A leucine in a loop, next to a group of strands, marks the site on this target, an acetyltransferase from Bacillota. A minibinder of 92 residues meets it with its second and third helices.

Target sequence: MEYKEGKNRIYAVNDEGTEVGEVTFVPTGEDMFIIDHTGVDDVARGQGIAQELVKRAVEKAKTEGKKIIPLCPFAKSEFSKKPEYQAVQADK

Starting binder: MTLEELLEILERNADSSEARIYLYILEYFLRLANSDSGSPPMDEDDMRSYLDHFDEILEYVTDNGLISREDARELRREFREIMERRLRRRRR

That leucine is target L71, and at the start binder residues Y28, F29, Y50 and H53 gather around it. All structures and binding outcomes here come from computation, not measurement. Each variant is made from, and compared with, the best design so far, called the reference.

## Variant 1: Y28D/R31L

Introducing Y28D/R31L into the binder sharply lowers its predicted affinity. In the reference, binder Y28 lies against target V26, I34, D36 and L71 and hydrogen-bonds to D36, while binder R31 only grazes V26. The variant cannot be placed reliably on the target. A short, negative aspartate probably covers this largely nonpolar patch poorly and may repel D36, though R31L could contribute.

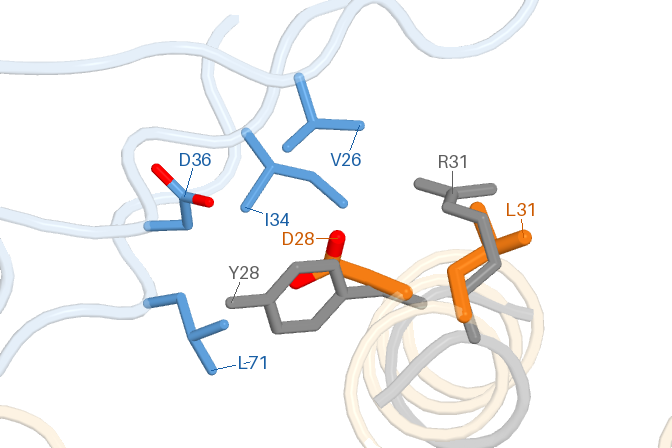
Y28D/R31L, with old side chains in gray, new ones in orange, and target V26, I34, D36 and L71 in blue. The close-ups each come from a single predicted structure, whose polar contacts are dashed; the description keeps to bonds found in a majority of the models.

## Variant 2: Y28I/D46S

With Y28I/D46S, the design is predicted to bind far more loosely than the reference. Again no dependable binding arrangement emerges. Binder D46 makes only glancing contact with target H37 and P73 in the reference, so suspicion falls on the lost tyrosine. Isoleucine is nonpolar, but like aspartate it lacks the broad ring and far-reaching hydroxyl.

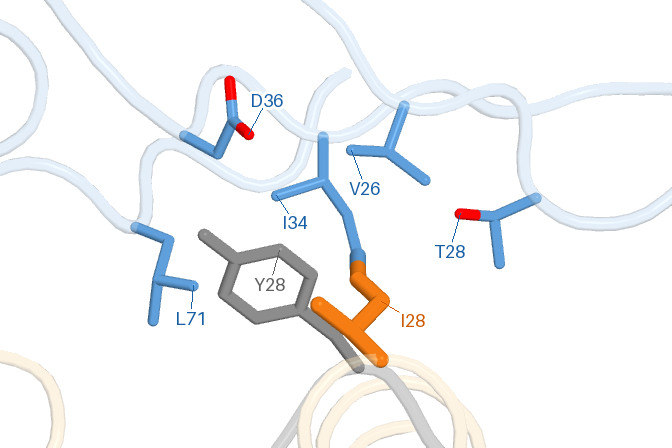
Y28I beside target V26, T28, I34, D36 and L71.

## Variant 3: E27L/E56Q

The affinity computed for E27L/E56Q trails that of the reference. Binder E27 and E56 skim target T28 and K76 respectively, and neither replacement keeps a lasting contact. Binder R20 gains a salt bridge to target D31, but binder H53 leaves K76. Removing a negative charge near that lysine may be part of the cost.

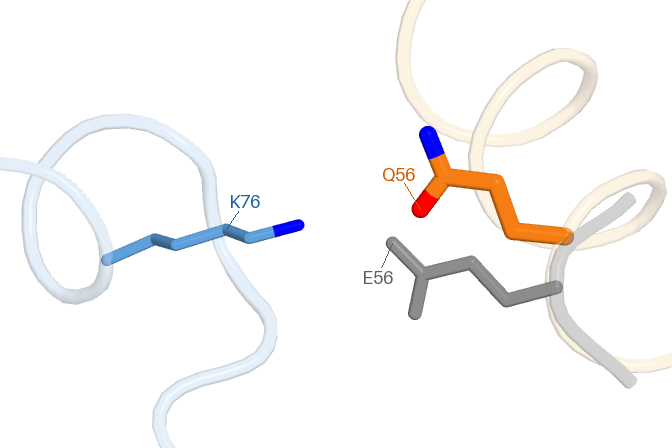
E56Q near target K76.

## Variant 4: E27R

Against the target, E27R makes for an essentially unchanged binder in the prediction. The faint contact with target T28 disappears and nothing replaces it. Tolerance of a charge reversal suggests that binder position 27 is peripheral. The starting design remains the reference.

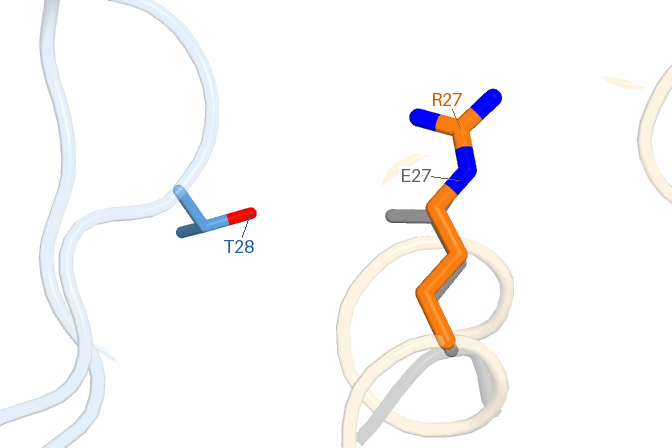
E27R near target T28.

## Variant 5: Y24A/D46E

Introducing Y24A/D46E raises the binder's predicted affinity. Binder Y24 spreads over target T28, G29, M32 and I69, whereas alanine touches only T28. Glutamate at binder position 46, one methylene longer than aspartate, turns marginal contacts into a hydrogen bond with target H37 and packing against P73. Binder H53 loses contact with target K76. The added reach plausibly helps, but the two edits cannot be separated. Both enter the reference.

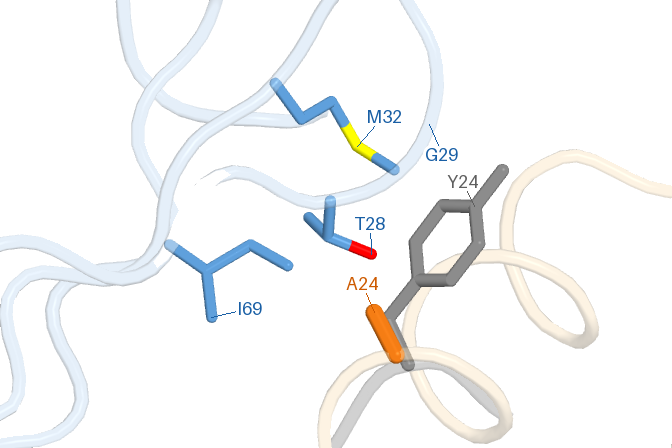
Y24A beside target T28, G29, M32 and I69.

## Variant 6: I25Q/Y50V

The binder carrying I25Q/Y50V is expected to hold the target more loosely than the reference does. Glutamine at binder position 25 still meets target I69, but brings a polar amide to a hydrocarbon side chain. Valine at position 50 loses the tyrosine's hydrogen bond to the backbone of target D36 and scarcely reaches L71. Poorer nonpolar packing may outweigh the contacts gained by binder E46 with target H37 and binder H53 with target K76.

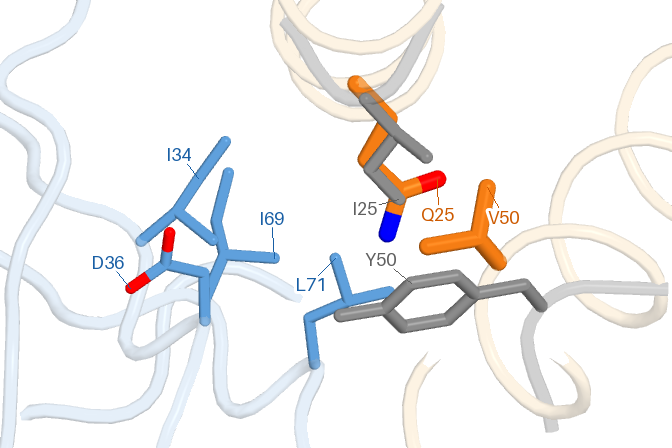
I25Q/Y50V with target I34, D36, I69 and L71.

## Variant 7: A24Y/R31N

The modelled affinity of A24Y/R31N falls below that of the reference. The restored tyrosine regains target T28, G29, M32 and I69, while asparagine gives up the arginine's light touch on target V26. More contact is thus no guarantee of a better design. The result fits a preference for a small side chain at binder position 24, although R31N prevents a clean attribution.

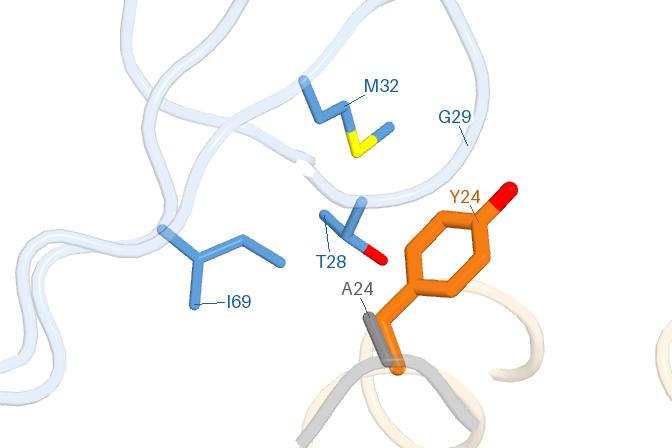
A24Y beside target T28, G29, M32 and I69.

## Variant 8: Y50F

Y50F makes for a better binder in the prediction. Removing the hydroxyl ends the hydrogen bond to the backbone of target D36, yet the ring stays against L71, and binder Y22 gains contact with target K92. A partly buried hydroxyl must shed water, and this one may not have repaid that cost. F50 is carried forward alongside A24 and E46.

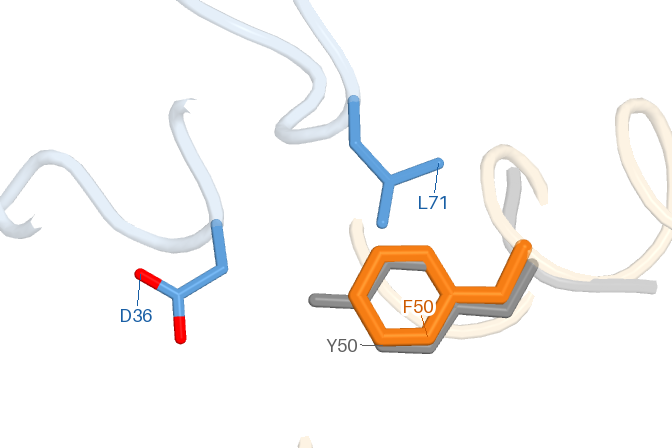
Y50F with target D36 and L71.

## Variant 9: S17E/Y22W

Introducing S17E/Y22W reduces the computed affinity. Binder S17 brushes target D91 and K92, and binder Y22 rests on K92, but neither replacement engages the target consistently. K92 also loses its contacts with binder E18 and I21 and its salt bridge with binder E56. A new acid near D91, or the bulkier tryptophan, may displace the end of the target chain.

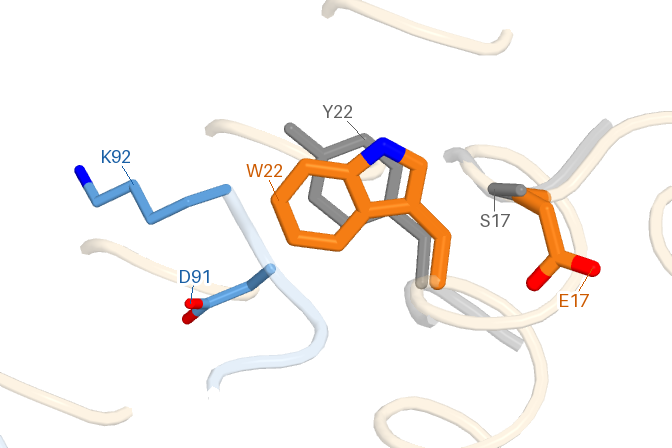
S17E/Y22W near target D91 and K92.

## Variant 10: D45A

With D45A, the binder is predicted to be about as tight as the reference. Alanine sits against target P73 just as aspartate does, which suggests that the nonpolar proline ring has little use for the carboxylate. The reference keeps D45.

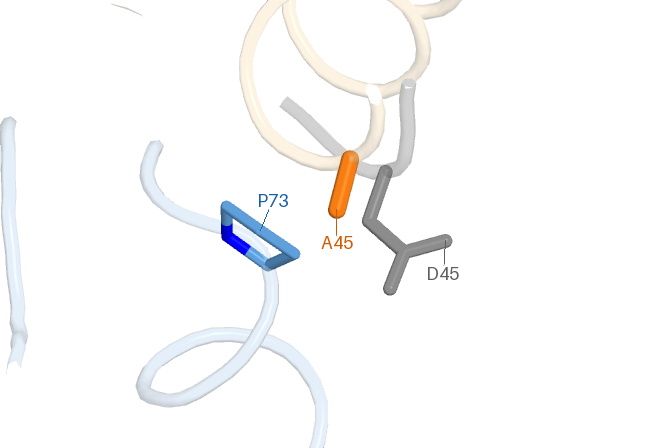
D45A beside target P73.

## Variant 11: D52E

The expected affinity of D52E roughly equals that of the reference. The longer side chain converts a slight contact with target K76 into a salt bridge. Surface ion pairs compete with water and restrict flexible side chains, which may explain why this one brings no clear gain. The edit is not retained.

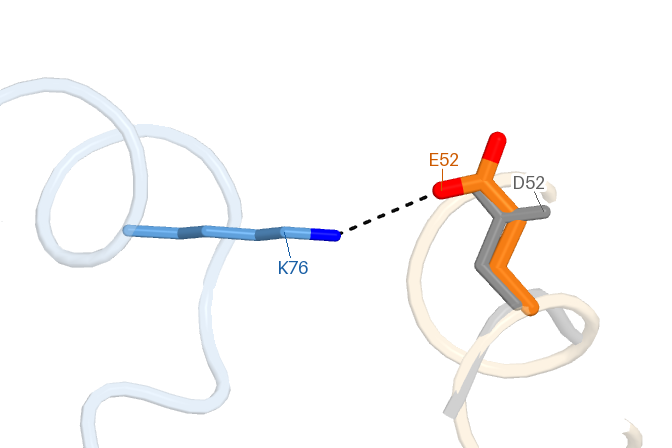
D52E near target K76.

## Variant 12: E18D/I21L

Against the target, E18D/I21L makes for a worse binder in the model. Shortening binder E18 exchanges its contact with target K92 for a marginal one with D91. Leucine at binder position 21 keeps target I69 and D91 but loses A90 and K92. Both edits conserve chemical character, so reach or shape is the likelier cause, though neither edit can be singled out.

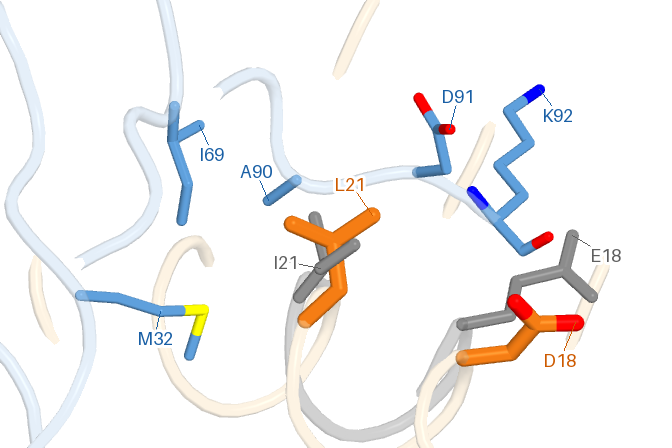
E18D/I21L with target M32, I69, A90, D91 and K92.

## Variant 13: S49V/F50L

Introducing S49V/F50L causes a large drop in predicted affinity. Binder S49 hydrogen-bonds to the backbone of target L71 and lies against P73; valine, which has no hydroxyl, loses both and meets K76 instead. Leucine at binder position 50 hardly reaches target L71, like valine before it, suggesting that this space needs an aromatic ring. Binder E18, I21 and Y22 also part from target K92. Either edit could account for much of the loss.

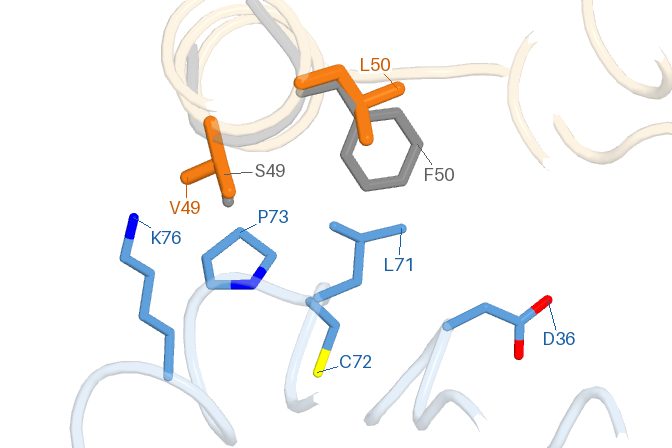
S49V/F50L with target D36, L71, C72, P73 and K76.

## Variant 14: F29Q

The binder bearing F29Q is computed to be far looser than the reference. Phenylalanine presses against target L71, whereas glutamine finds no stable partner, and binder E18, I21 and Y22 again lose target K92. Because this edit stands alone, the loss traces to position 29, where the ring probably completes the nonpolar enclosure of L71.

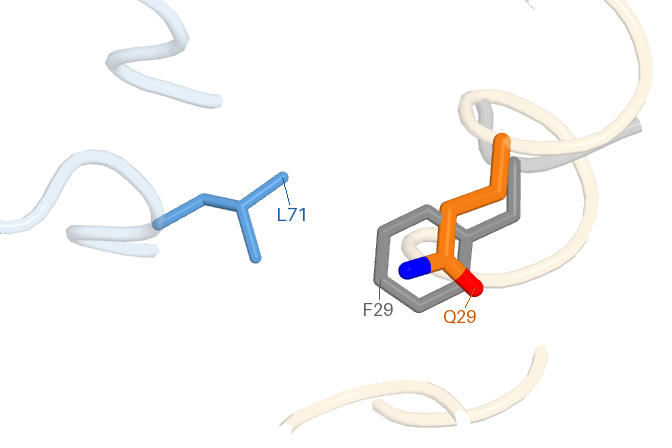
F29Q beside target L71.

## Variant 15: Y22P/F29Y

The affinity predicted for Y22P/F29Y lies far below that of the reference. Tyrosine at binder position 29 still contacts target L71. Proline at position 22 loses target K92, as do binder E18 and I21, and binder D45 leaves target P73. Proline lacks a backbone amide hydrogen and may distort the second helix, though a penalty for the new hydroxyl near L71 cannot be excluded.

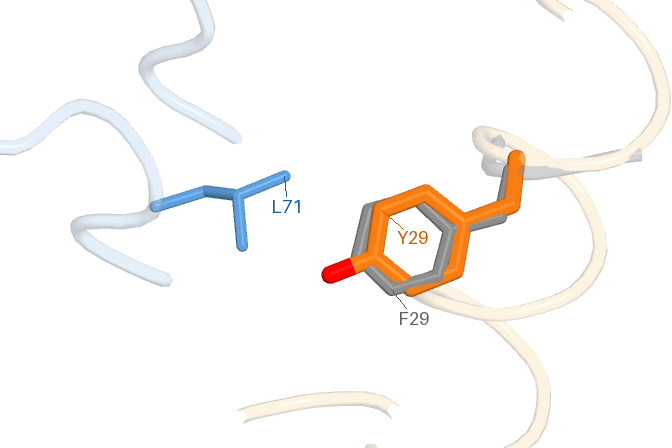
F29Y beside target L71.

## Variant 16: R92Q

R92Q makes for a binder of much the same predicted strength. This is the binder's last residue, in a loop, and neither side chain has a persistent contact with the target, so little effect is unsurprising. The reference stays as it is.

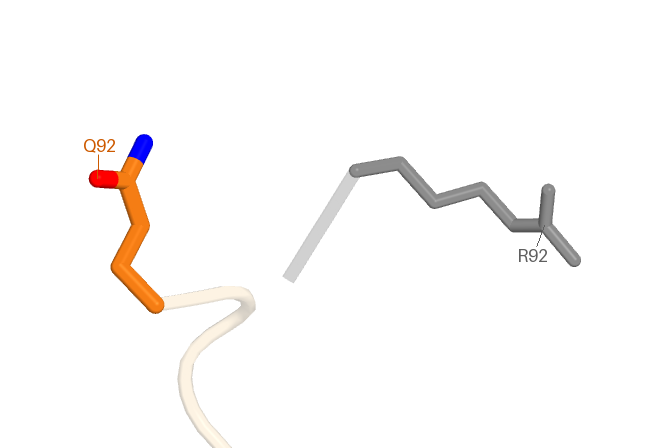
R92Q, with the old binder laid onto the new pose and no target residue close enough to draw.

## Variant 17: I21T/H53S

Introducing I21T/H53S increases the predicted affinity, and both edits are kept. Threonine at binder position 21 retains target I69 but releases A90, D91 and K92. Serine at position 53 trades the histidine's contact with target L71 for a hydrogen bond to K76. Binder E18 now lies against target D91 and forms a backbone hydrogen bond with it, despite their like charges.

Binder E18, Y22 and E56 all lose target K92, so losing that lysine is unlikely by itself to explain the earlier setbacks. The new hydrogen bonds may drive the gain, but neither edit is tested alone.

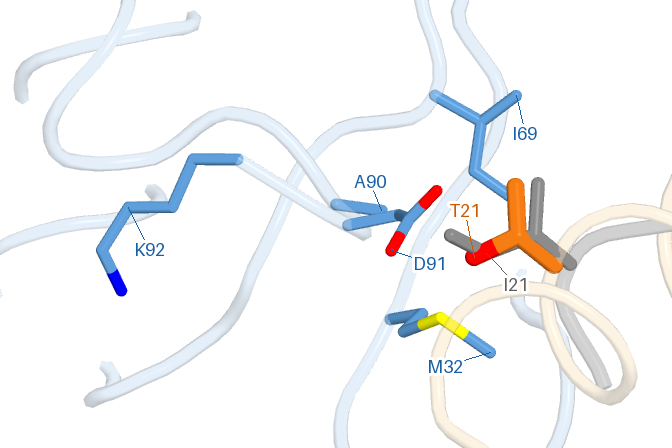
I21T with target M32, I69, A90, D91 and K92.

## What the target asks of a binder

The best design is this last variant, which carries I21T/Y24A/D46E/Y50F/H53S and is predicted to bind far better than the start, with a confidently modelled interface.

Final binder: MTLEELLEILERNADSSEARTYLAILEYFLRLANSDSGSPPMDEDEMRSFLDSFDEILEYVTDNGLISREDARELRREFREIMERRLRRRRR

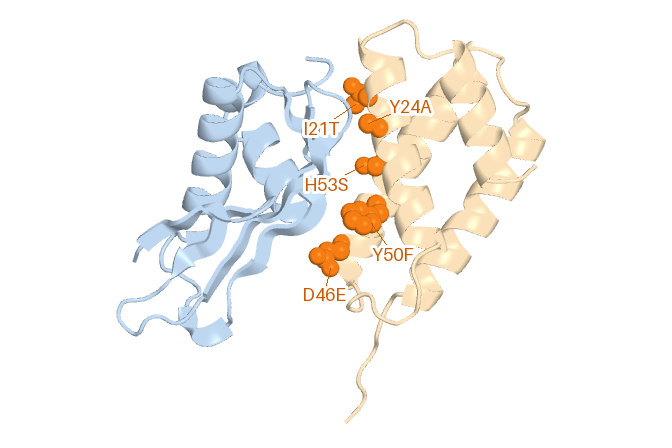
The final complex, with the target in pale blue, the binder in pale orange and side chains that differ from the start as orange spheres.

Above all, the predictions favor aromatic rings around target L71: tyrosine at binder position 28, which also covers target V26 and I34 and hydrogen-bonds to D36, and phenylalanine at binder positions 29 and 50. Single edits support both phenylalanines, while the case for Y28 rests on paired edits.

Around this core, the favored design places polar groups within reach of their partners. Binder E46 hydrogen-bonds to target H37, binder S49 to the L71 backbone and to target K76, and binder S53 to K76 as well. Modest side chains suffice along the strands, with binder T21 and I25 on target I69 and binder A24 on target T28. Binder positions 27, 45, 52 and 92 each tolerate the single edit tried, without clear benefit.

The predictions argue against replacing the core rings with aliphatic or polar side chains and, less directly, against removing the S49 hydroxyl or putting proline in the second helix. An extra salt bridge or a broader contact at the rim does not necessarily improve predicted binding.